A largely nonpolar helical surface edged with charged residues poses a double problem: a binder must cover the hydrocarbon without leaving gaps, while keeping the nearby charges paired or in water. The site considered here is such a surface, on the Topo IA-type catalytic domain-containing protein of Burkholderia ubonensis. All structures and binding effects described are computed, not measured.

The target sequence is: MCNSEPRLAHTLFSIQREAAVRFRYDPAATLADLHVLYERGLVSYPRTECGYLPDDQFKAAGKLVKALRGVVRVEGAQSFTVNHKFKGPAWNDARVYEHHGISPTPAGTLALVGLSDAQVNLYLLVCEAFLKLFEAPPS

The starting design, a 94-residue minibinder, is: SEASEELFDRAAKKIFRAFLALALLLAAEDEDKAEEIGSRYEEFVEKVKDESSIETLRRFLRSILKKVSGYNSPVVKAVKEFLRELLEELKEEE

Here is the predicted structure of the unmutated complex.
């Protein structure tokens, strides 16, 4: 969270803060909705303090990133460029020791059609942070 | 009208949810089709900014249903049926 942290997936704290800033969501309500998303197979386990991701998930992530970049808009970025081959610092087995960062999971994708507005917005926050992991640094 | 504006808003939200589901489901079956659908949705979002009408929503729905007519796994069929029901709802408002 501080000034020298690498770009990571969401932790519970970081998504609660972003949801409060962007949507004015109550943190307890955010956790409850994230749990619904998790139980429906749409996001990984949300009670995590870790934003790092297992190395072995990187290859599968590229296909998901391609699908998401056409639908998910990244707020504040006018020239955000997704490089599905860019493996940034978040992909690091050594930094994952209990739960990894919150990431989208495709098994529950059909459940998206039935989500509340708040649940969709939270899902999109998870996806936005995930997409940003593939933004290559400027040359 | 107020009733037409409420229908547009409700339908646009349903379209987004269904389209997101469809794009992700197709990414598992056919990456090129998923990318095509994603590009089509980007075009739709831009079109809605210029022309926020029920007909714009109907044109998008018809186009997407045509493009995915050959994809018939149970989960894709469920999303397609959701989209067909929405298209019928929008025809009744004309």
């Amino acid at each position: 969270m501080c000034n020298s942290e690498p770009r990571l997936a969401h932790t519970l704290f970081s998504i609660q803060r972003e949801a409060a800033v962007r949507f004015r969501y109550d943190p307890a309500a955010t956790l409850a909705d994230l749990h619904v998303l998790y139980e429906r197979g749409l996001v990984s386990y949300p009670r995590t303090e870790c934003g790092y991701l297992p190395d072995d998930q990187f290859k599968a992530a590229g296909k998901l990133v391609k699908a998401l970049r056409g639908v998910v808009r990244v707020e504040g970025a006018q020239s955000f460029t997704v490089n599905h081959k860019f493996k940034g610092p978040a992909w690091n087995d050594a930094r994952v020791y209990e739960h990894h960062g919150i990431s989208p999971t495709p098994a529950g994708t059909l459940a998206l059609v039935g989500l509340s507005d708040a649940q969709v917005n939270l899902y999109l926050l998870v996806c936005e942070a995930f997409l940003k992991l593939f933004e290559a640094p400027p040359s | 009208s107020e009733a037409s504006e409420e229908l547009f808003d409700r339908a646009a939200k349903k379209i987004f949810r269904a389209f997101l589901a469809l794009a992700l489901l197709l990414a598992a079956e056919d990456e090129d089709k998923a990318e095509e659908i994603g590009s089509r949705y980007e075009e739709f979002v831009e079109k809605v900014k210029d022309e926020s009408s029920i007909e714009t929503l109907r044109r998008f729905l018809r186009s997407i249903l045509k493009k995915v007519s050959g994809y018939n796994s149970p989960v894709v069929k469920a999303v397609k049926e959701f989209l067909r029901e929405l298209l019928e709802e929008l025809k009744e408002e004309e």

The binder's first helix lays Phe16, Leu20 and Leu24 along a strip running from target Val120 and Leu124, past Val71, to Ala67 and Leu68. Binder Lys13 and Arg17 pair with target Asp117 at one end, and binder Glu31 with target Lys66 at the other. Each round mutates the best design so far, and only improvements are carried forward.

In round 1, p.Phe16Met + p.Leu20Ala is predicted to make the binder far inferior to the starting design. Originally, binder Phe16 covers target Val120 and Leu124, and binder Leu20 meets target Val71, Leu112 and Tyr123. The mutant cannot be placed reliably on the target. Lost nonpolar bulk is a plausible cause, though the two mutations cannot be separated.

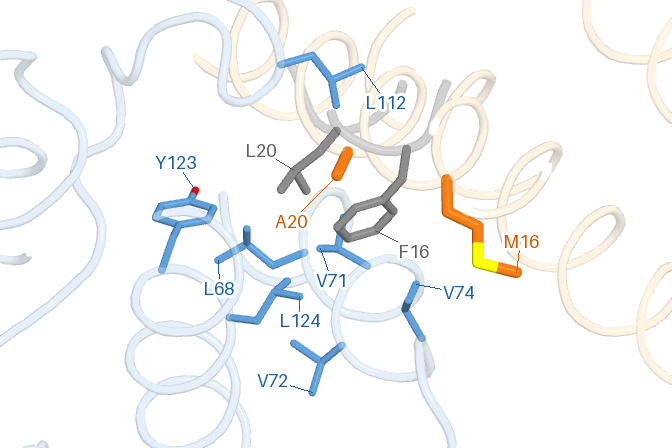
The mutations p.Phe16Met + p.Leu20Ala, with old side chains gray, new ones orange, and target residues including Val71, Leu112 and Leu124 blue. Here and below, any dashes link polar atoms that lie close in one sampled model; the description keeps to bonds found in a majority of the models.

When p.Leu24Met is introduced in round 2, the computed verdict for binding is impairment. The side chain keeps target Leu68 and Thr109 but exchanges Ala67 for Leu64 and Pro106. Elsewhere, binder Phe82 gains target Val113, while binder Phe19 leaves target Val71. Long, flexible methionine may fit this hollow less well than a compact, branched residue.

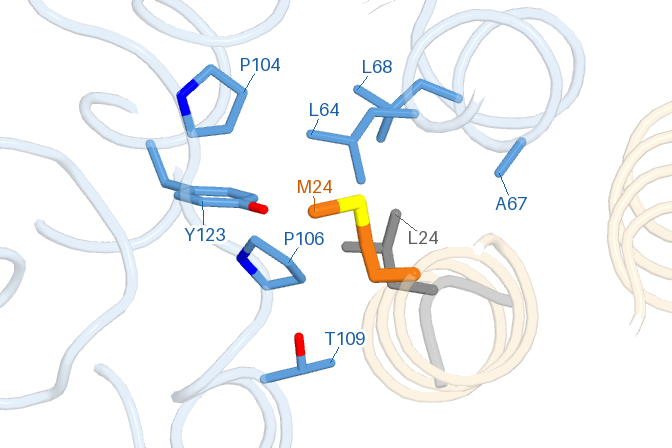
The mutation p.Leu24Met among target Leu64, Ala67, Leu68, Pro106 and Thr109.

The round 3 binder, bearing p.Leu24Ile + p.Leu25His + p.Val79Lys, is expected to stick far worse than the starting design. Both leucines previously rest on target Thr109, and Val79, in the binder's fourth helix, grazes target Leu110. No dependable complex emerges. Polar groups near this mostly nonpolar patch could be costly, but no single mutation can be blamed.

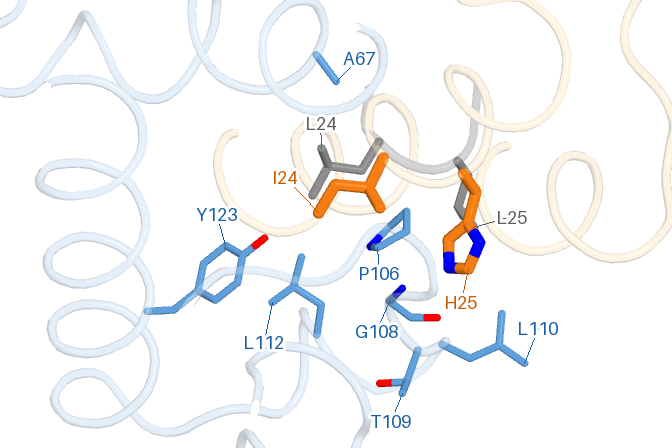
The mutations p.Leu24Ile + p.Leu25His near target Ala67, Thr109 and Leu110.

For p.Arg17Lys + p.Ala18Gly + p.Ala28Tyr, in round 4, predicted affinity is improved, and all three are carried forward. Binder Lys17 preserves arginine's contacts with the target: packing against Val113 and Val120, a hydrogen bond to the Leu115 backbone and a salt bridge to Asp117. Binder position 18 stays marginal, whereas Tyr28 reaches target Lys63 and Pro106, where alanine has no stable partner. Binder Leu24, Glu42 and Phe82 also gain target Val71, Arg73 and Val113, respectively. The added ring is an attractive explanation, although it is not tested alone.

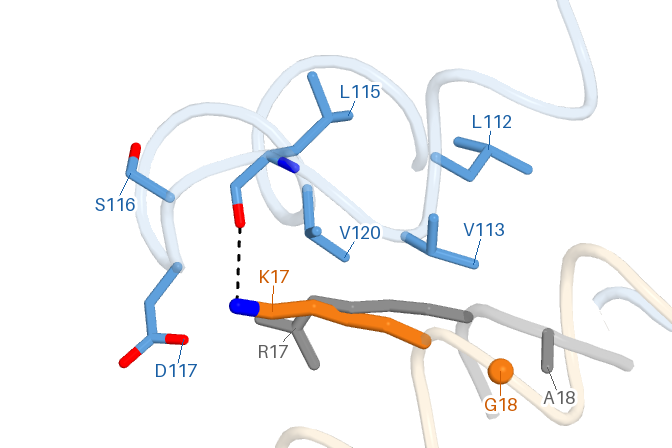
The mutations p.Arg17Lys + p.Ala18Gly beside target Val113, Leu115, Asp117 and Val120.

After p.Phe16Arg in round 5, modelled binding remains comparable to that of the best design so far. Packing against target Val120 and Leu124 gives way to a hydrogen bond with Asn121, while binder Leu20 picks up target Leu124 and binder Leu24 reaches target Tyr123. These gains may offset the missing ring.

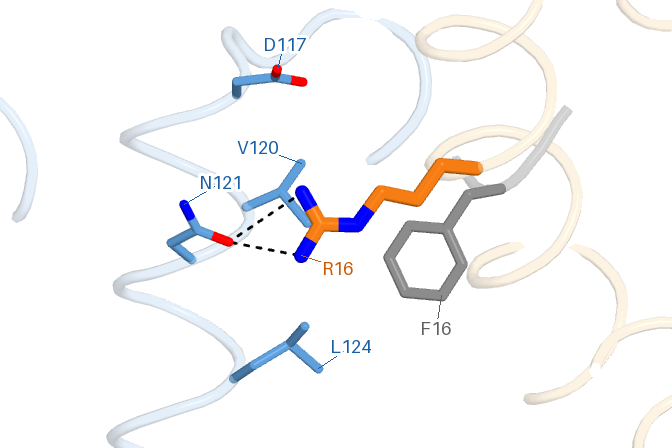
The mutation p.Phe16Arg with target Val120, Asn121 and Leu124.

In round 6, p.Lys13Met leaves the binder on par with the best design so far in predicted binding. Methionine still lies against target Asp117 but cannot form the salt bridge. That ion pair seems to contribute little, as is common where water competes for the charges.

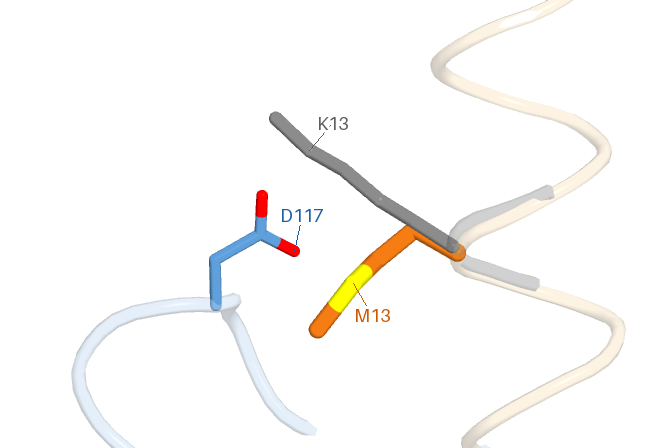
The mutation p.Lys13Met beside target Asp117.

With p.Lys14Gln + p.Glu42Lys in round 7, the computed verdict is essentially no change. Binder position 14 has no lasting target contact in either form. In the second helix, the charge reversal removes the salt bridge to target Arg73 and leaves lysine skimming target Gly70, suggesting that this pair is also dispensable.

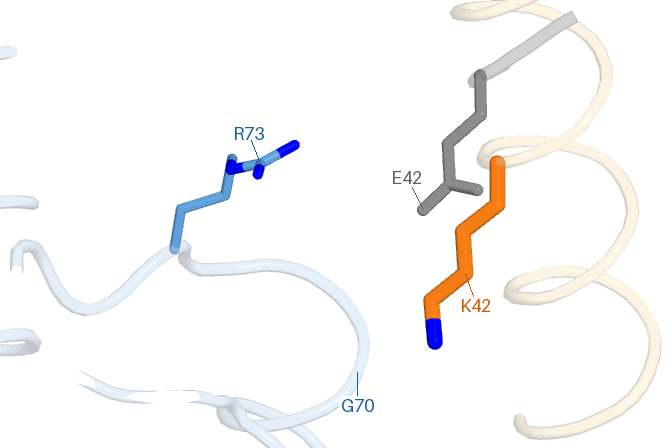
The mutation p.Glu42Lys near target Gly70 and Arg73.

Bearing p.Leu24Tyr + p.Tyr41Ser, the round 8 binder is predicted to hold the target far more weakly than the best design so far. Binder Leu24 previously nestles among target Ala67, Leu68, Val71 and Thr109, while binder Tyr41 makes no consistent contact. The mutant has no trustworthy placement, so crowding at position 24 and disturbed packing within the binder both remain conjectures.

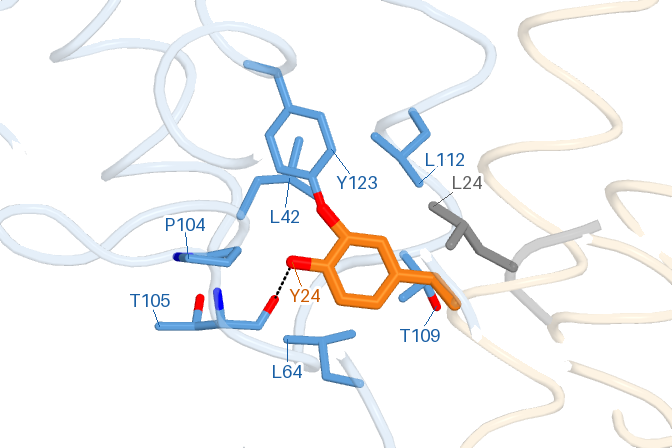
The mutation p.Leu24Tyr among target Leu64, Pro104, Thr109 and Tyr123.

For p.Leu24His, in round 9, expected affinity is severely compromised. Histidine abandons leucine's partners for target Leu64 and Pro106, and forms hydrogen bonds to Tyr123 and the Thr105 backbone. Its binder neighbours Ala27 and Tyr28 shift from target Ala67 and Lys63 onto Leu64. The new bonds apparently fail to repay the burial of a polar ring and the rearranged packing.

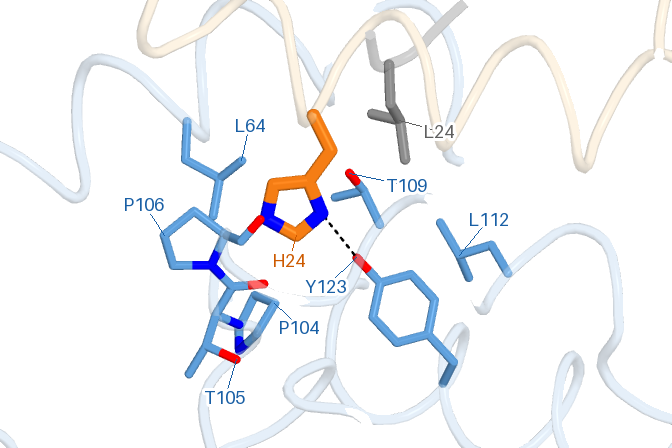
The mutation p.Leu24His with target Leu64, Thr105, Pro106 and Tyr123.

After p.Leu24Ile in round 10, modelled binding improves, and the mutation is retained. Isoleucine keeps target Leu68 and Thr109 and trades Ala67 and Val71 for Leu64. Binder Phe16 and Tyr41 now meet target Val71, and binder Glu31 meets target Lys63, although binder Ala27 and Glu42 lose target Ala67 and Arg73. Methionine and histidine also reach target Leu64, so the benefit more likely reflects isoleucine's compact, β-branched shape. In hindsight, this points to the other mutations of round 3, though the background differs.

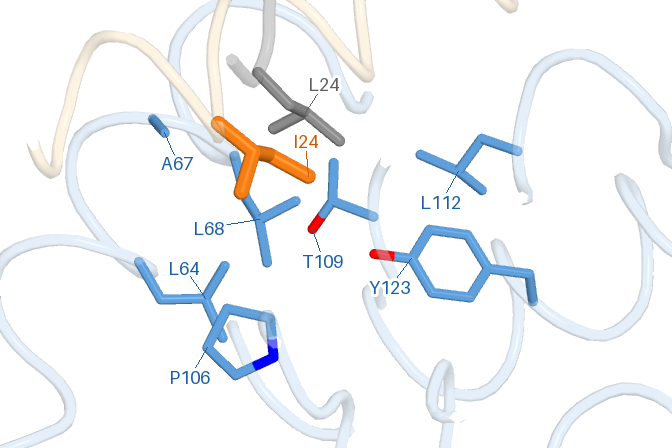
The mutation p.Leu24Ile among target Leu64, Ala67, Leu68 and Thr109.

In round 11, p.Ala27Ser + p.Phe82Glu is predicted to make the binder much inferior to the best design so far. Binder residue 27 moves from target Lys63 to Ala67, and residue 82, in the binder's fourth helix, nearly lets go of target Val113. Binder Phe16 and Glu31 lose target Val71 and Lys63. A carboxylate is a poor partner for valine, but the serine may share responsibility.

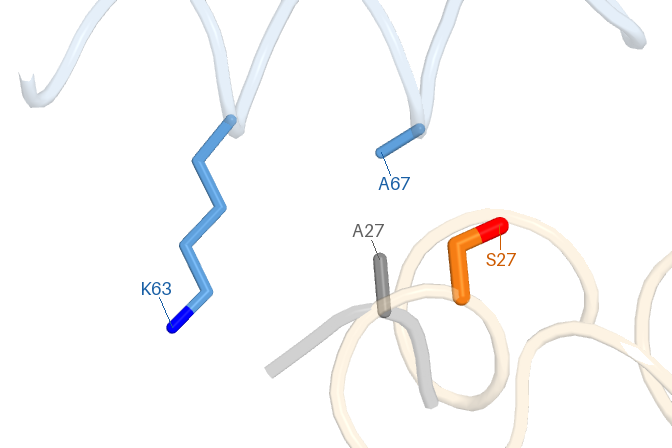
The mutation p.Ala27Ser beside target Lys63 and Ala67.

When p.Ile24Leu + p.Phe82Glu is introduced in round 12, the computed verdict is strong impairment. Leucine exchanges target Leu64 for Ala67 and Tyr123, while glutamate has no stable target contact. Binder Lys17 regains its salt bridge to target Asp117 but, like residue 82, leaves target Val113. Undoing round 10 presumably costs something, yet two large losses sharing Glu82 suggest that this binder position disfavors a negative charge.

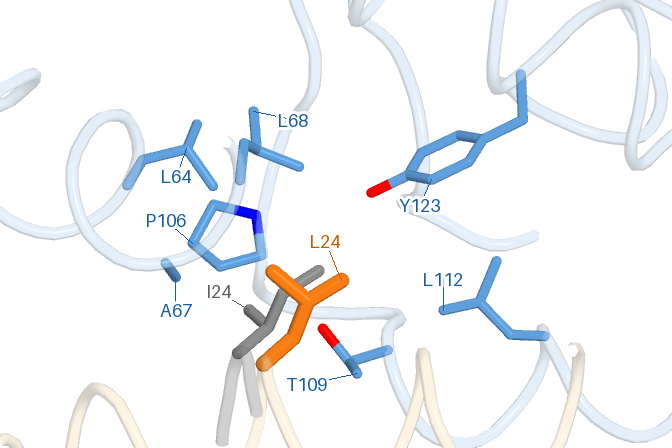
The mutation p.Ile24Leu among target Leu64, Ala67, Thr109 and Tyr123.

The round 13 binder, bearing p.Glu42Gln, is expected to stick about as well as the best design so far. Both side chains merely brush target Gly70, so neutralizing the charge disturbs little. A new salt bridge between binder Glu35 and target Arg69 brings no evident advantage.

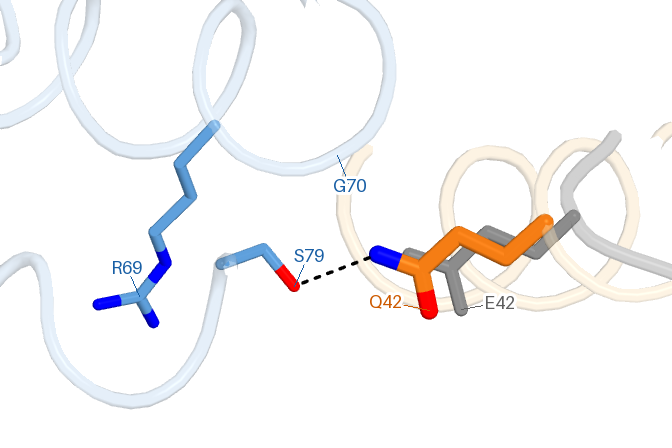
The mutation p.Glu42Gln near target Arg69, Gly70 and Ser79.

For p.Phe16Leu + p.Ala27Glu + p.Phe82Leu, in round 14, predicted affinity is greatly compromised. Beforehand, binder Phe16 spans target Val71, Val120 and Leu124, while binder Ala27 and Phe82 touch target Lys63 and Val113. No reliable arrangement is found afterwards. Shrinking both aromatic residues may weaken packing, but the contacts cannot distinguish this from an effect of the added charge.

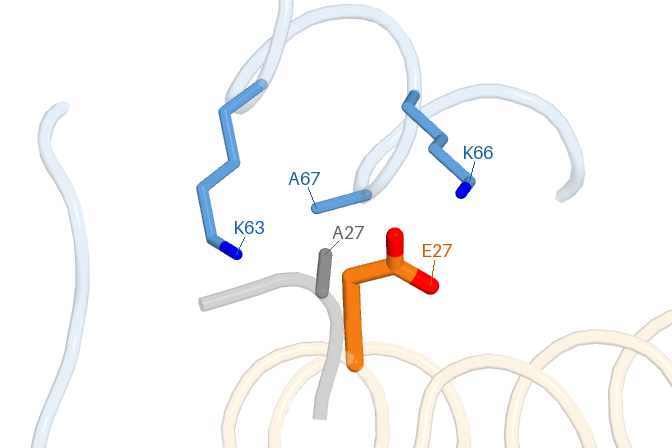
The mutation p.Ala27Glu beside target Lys63, Lys66 and Ala67.

After p.Ala27Met + p.Gly38Met in round 15, modelled binding improves, and both are kept. Binder Met27 extends alanine's contact with target Lys63 to Lys66 and Ala67. In the binder's second helix, Met38 covers target Ala67, Gly70 and Val71, where glycine hardly reaches Gly70. Binder Lys17 adds a hydrogen bond to the target Val113 backbone, binder Leu20 gains target Val72, and binder Ile24 swaps target Leu68 for Ala67. Together, the methionines plausibly fill space left open by small residues.

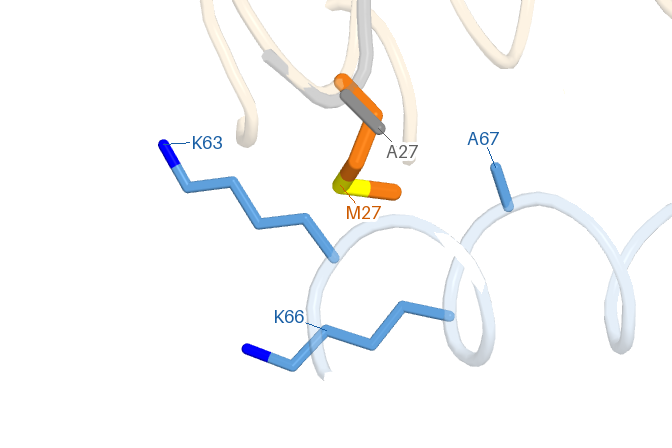
The mutation p.Ala27Met with target Lys63, Lys66 and Ala67.

In round 16, p.Met27Gly makes the binder inferior to the best design so far in predicted binding. Glycine loses target Lys66 and Ala67 and only grazes Lys63, and the hydrogen bond from binder Lys17 to target Val113 disappears. This supports a contribution from the methionine itself, perhaps through packing on the lysines' hydrocarbon stems, although glycine may also loosen the helix.

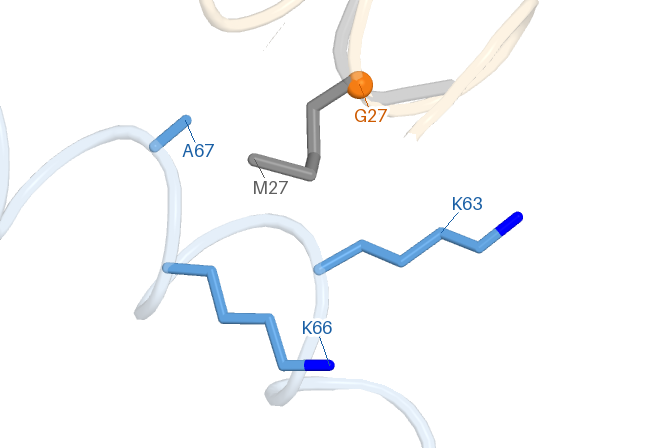
The mutation p.Met27Gly near target Lys63, Lys66 and Ala67.

The best design overall is that of round 15, carrying p.Arg17Lys + p.Ala18Gly + p.Leu24Ile + p.Ala27Met + p.Ala28Tyr + p.Gly38Met. It is predicted to bind far better than the start, with a confidently modelled interface.

Its sequence is: SEASEELFDRAAKKIFKGFLALAILLMYEDEDKAEEIMSRYEEFVEKVKDESSIETLRRFLRSILKKVSGYNSPVVKAVKEFLRELLEELKEEE

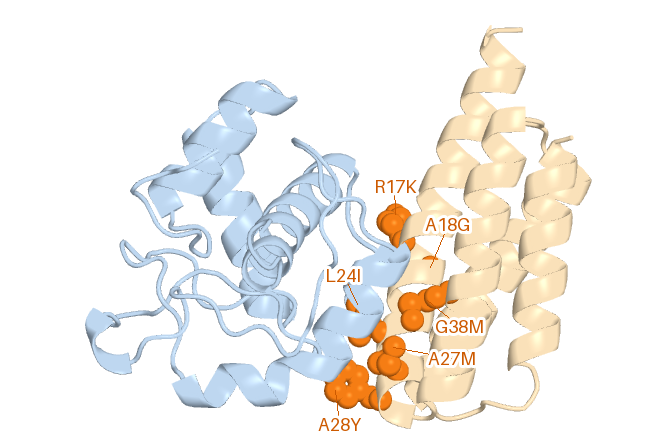
The whole final complex, with the target pale blue, the binder pale orange and side chains that differ from the start as orange spheres.

Against this target, the predictions favor a continuous nonpolar face on the binder's first helix. Binder Phe16, Phe19 and Leu20 gather around target Val71, although arginine is tolerated at position 16. Binder position 24 prefers a compact, branched hydrocarbon, with isoleucine ahead of leucine. Larger side chains appear to suit the border: binder Met27, Tyr28 and Met38 cover the target helix from Lys63 to Val71, though only position 27 is varied alone. Binder Lys17 supplies hydrogen bonds to the target backbone and joins binder Phe82 against target Val113, whereas the salt bridges from binder positions 13 and 42 seem optional.

The predictions disfavor methionine or histidine at binder position 24 and glycine at 27. On the weaker evidence of combined mutations, they also caution against trimming binder Leu20, placing tyrosine at 24, or putting polar or charged groups at 25, 79 and especially 82.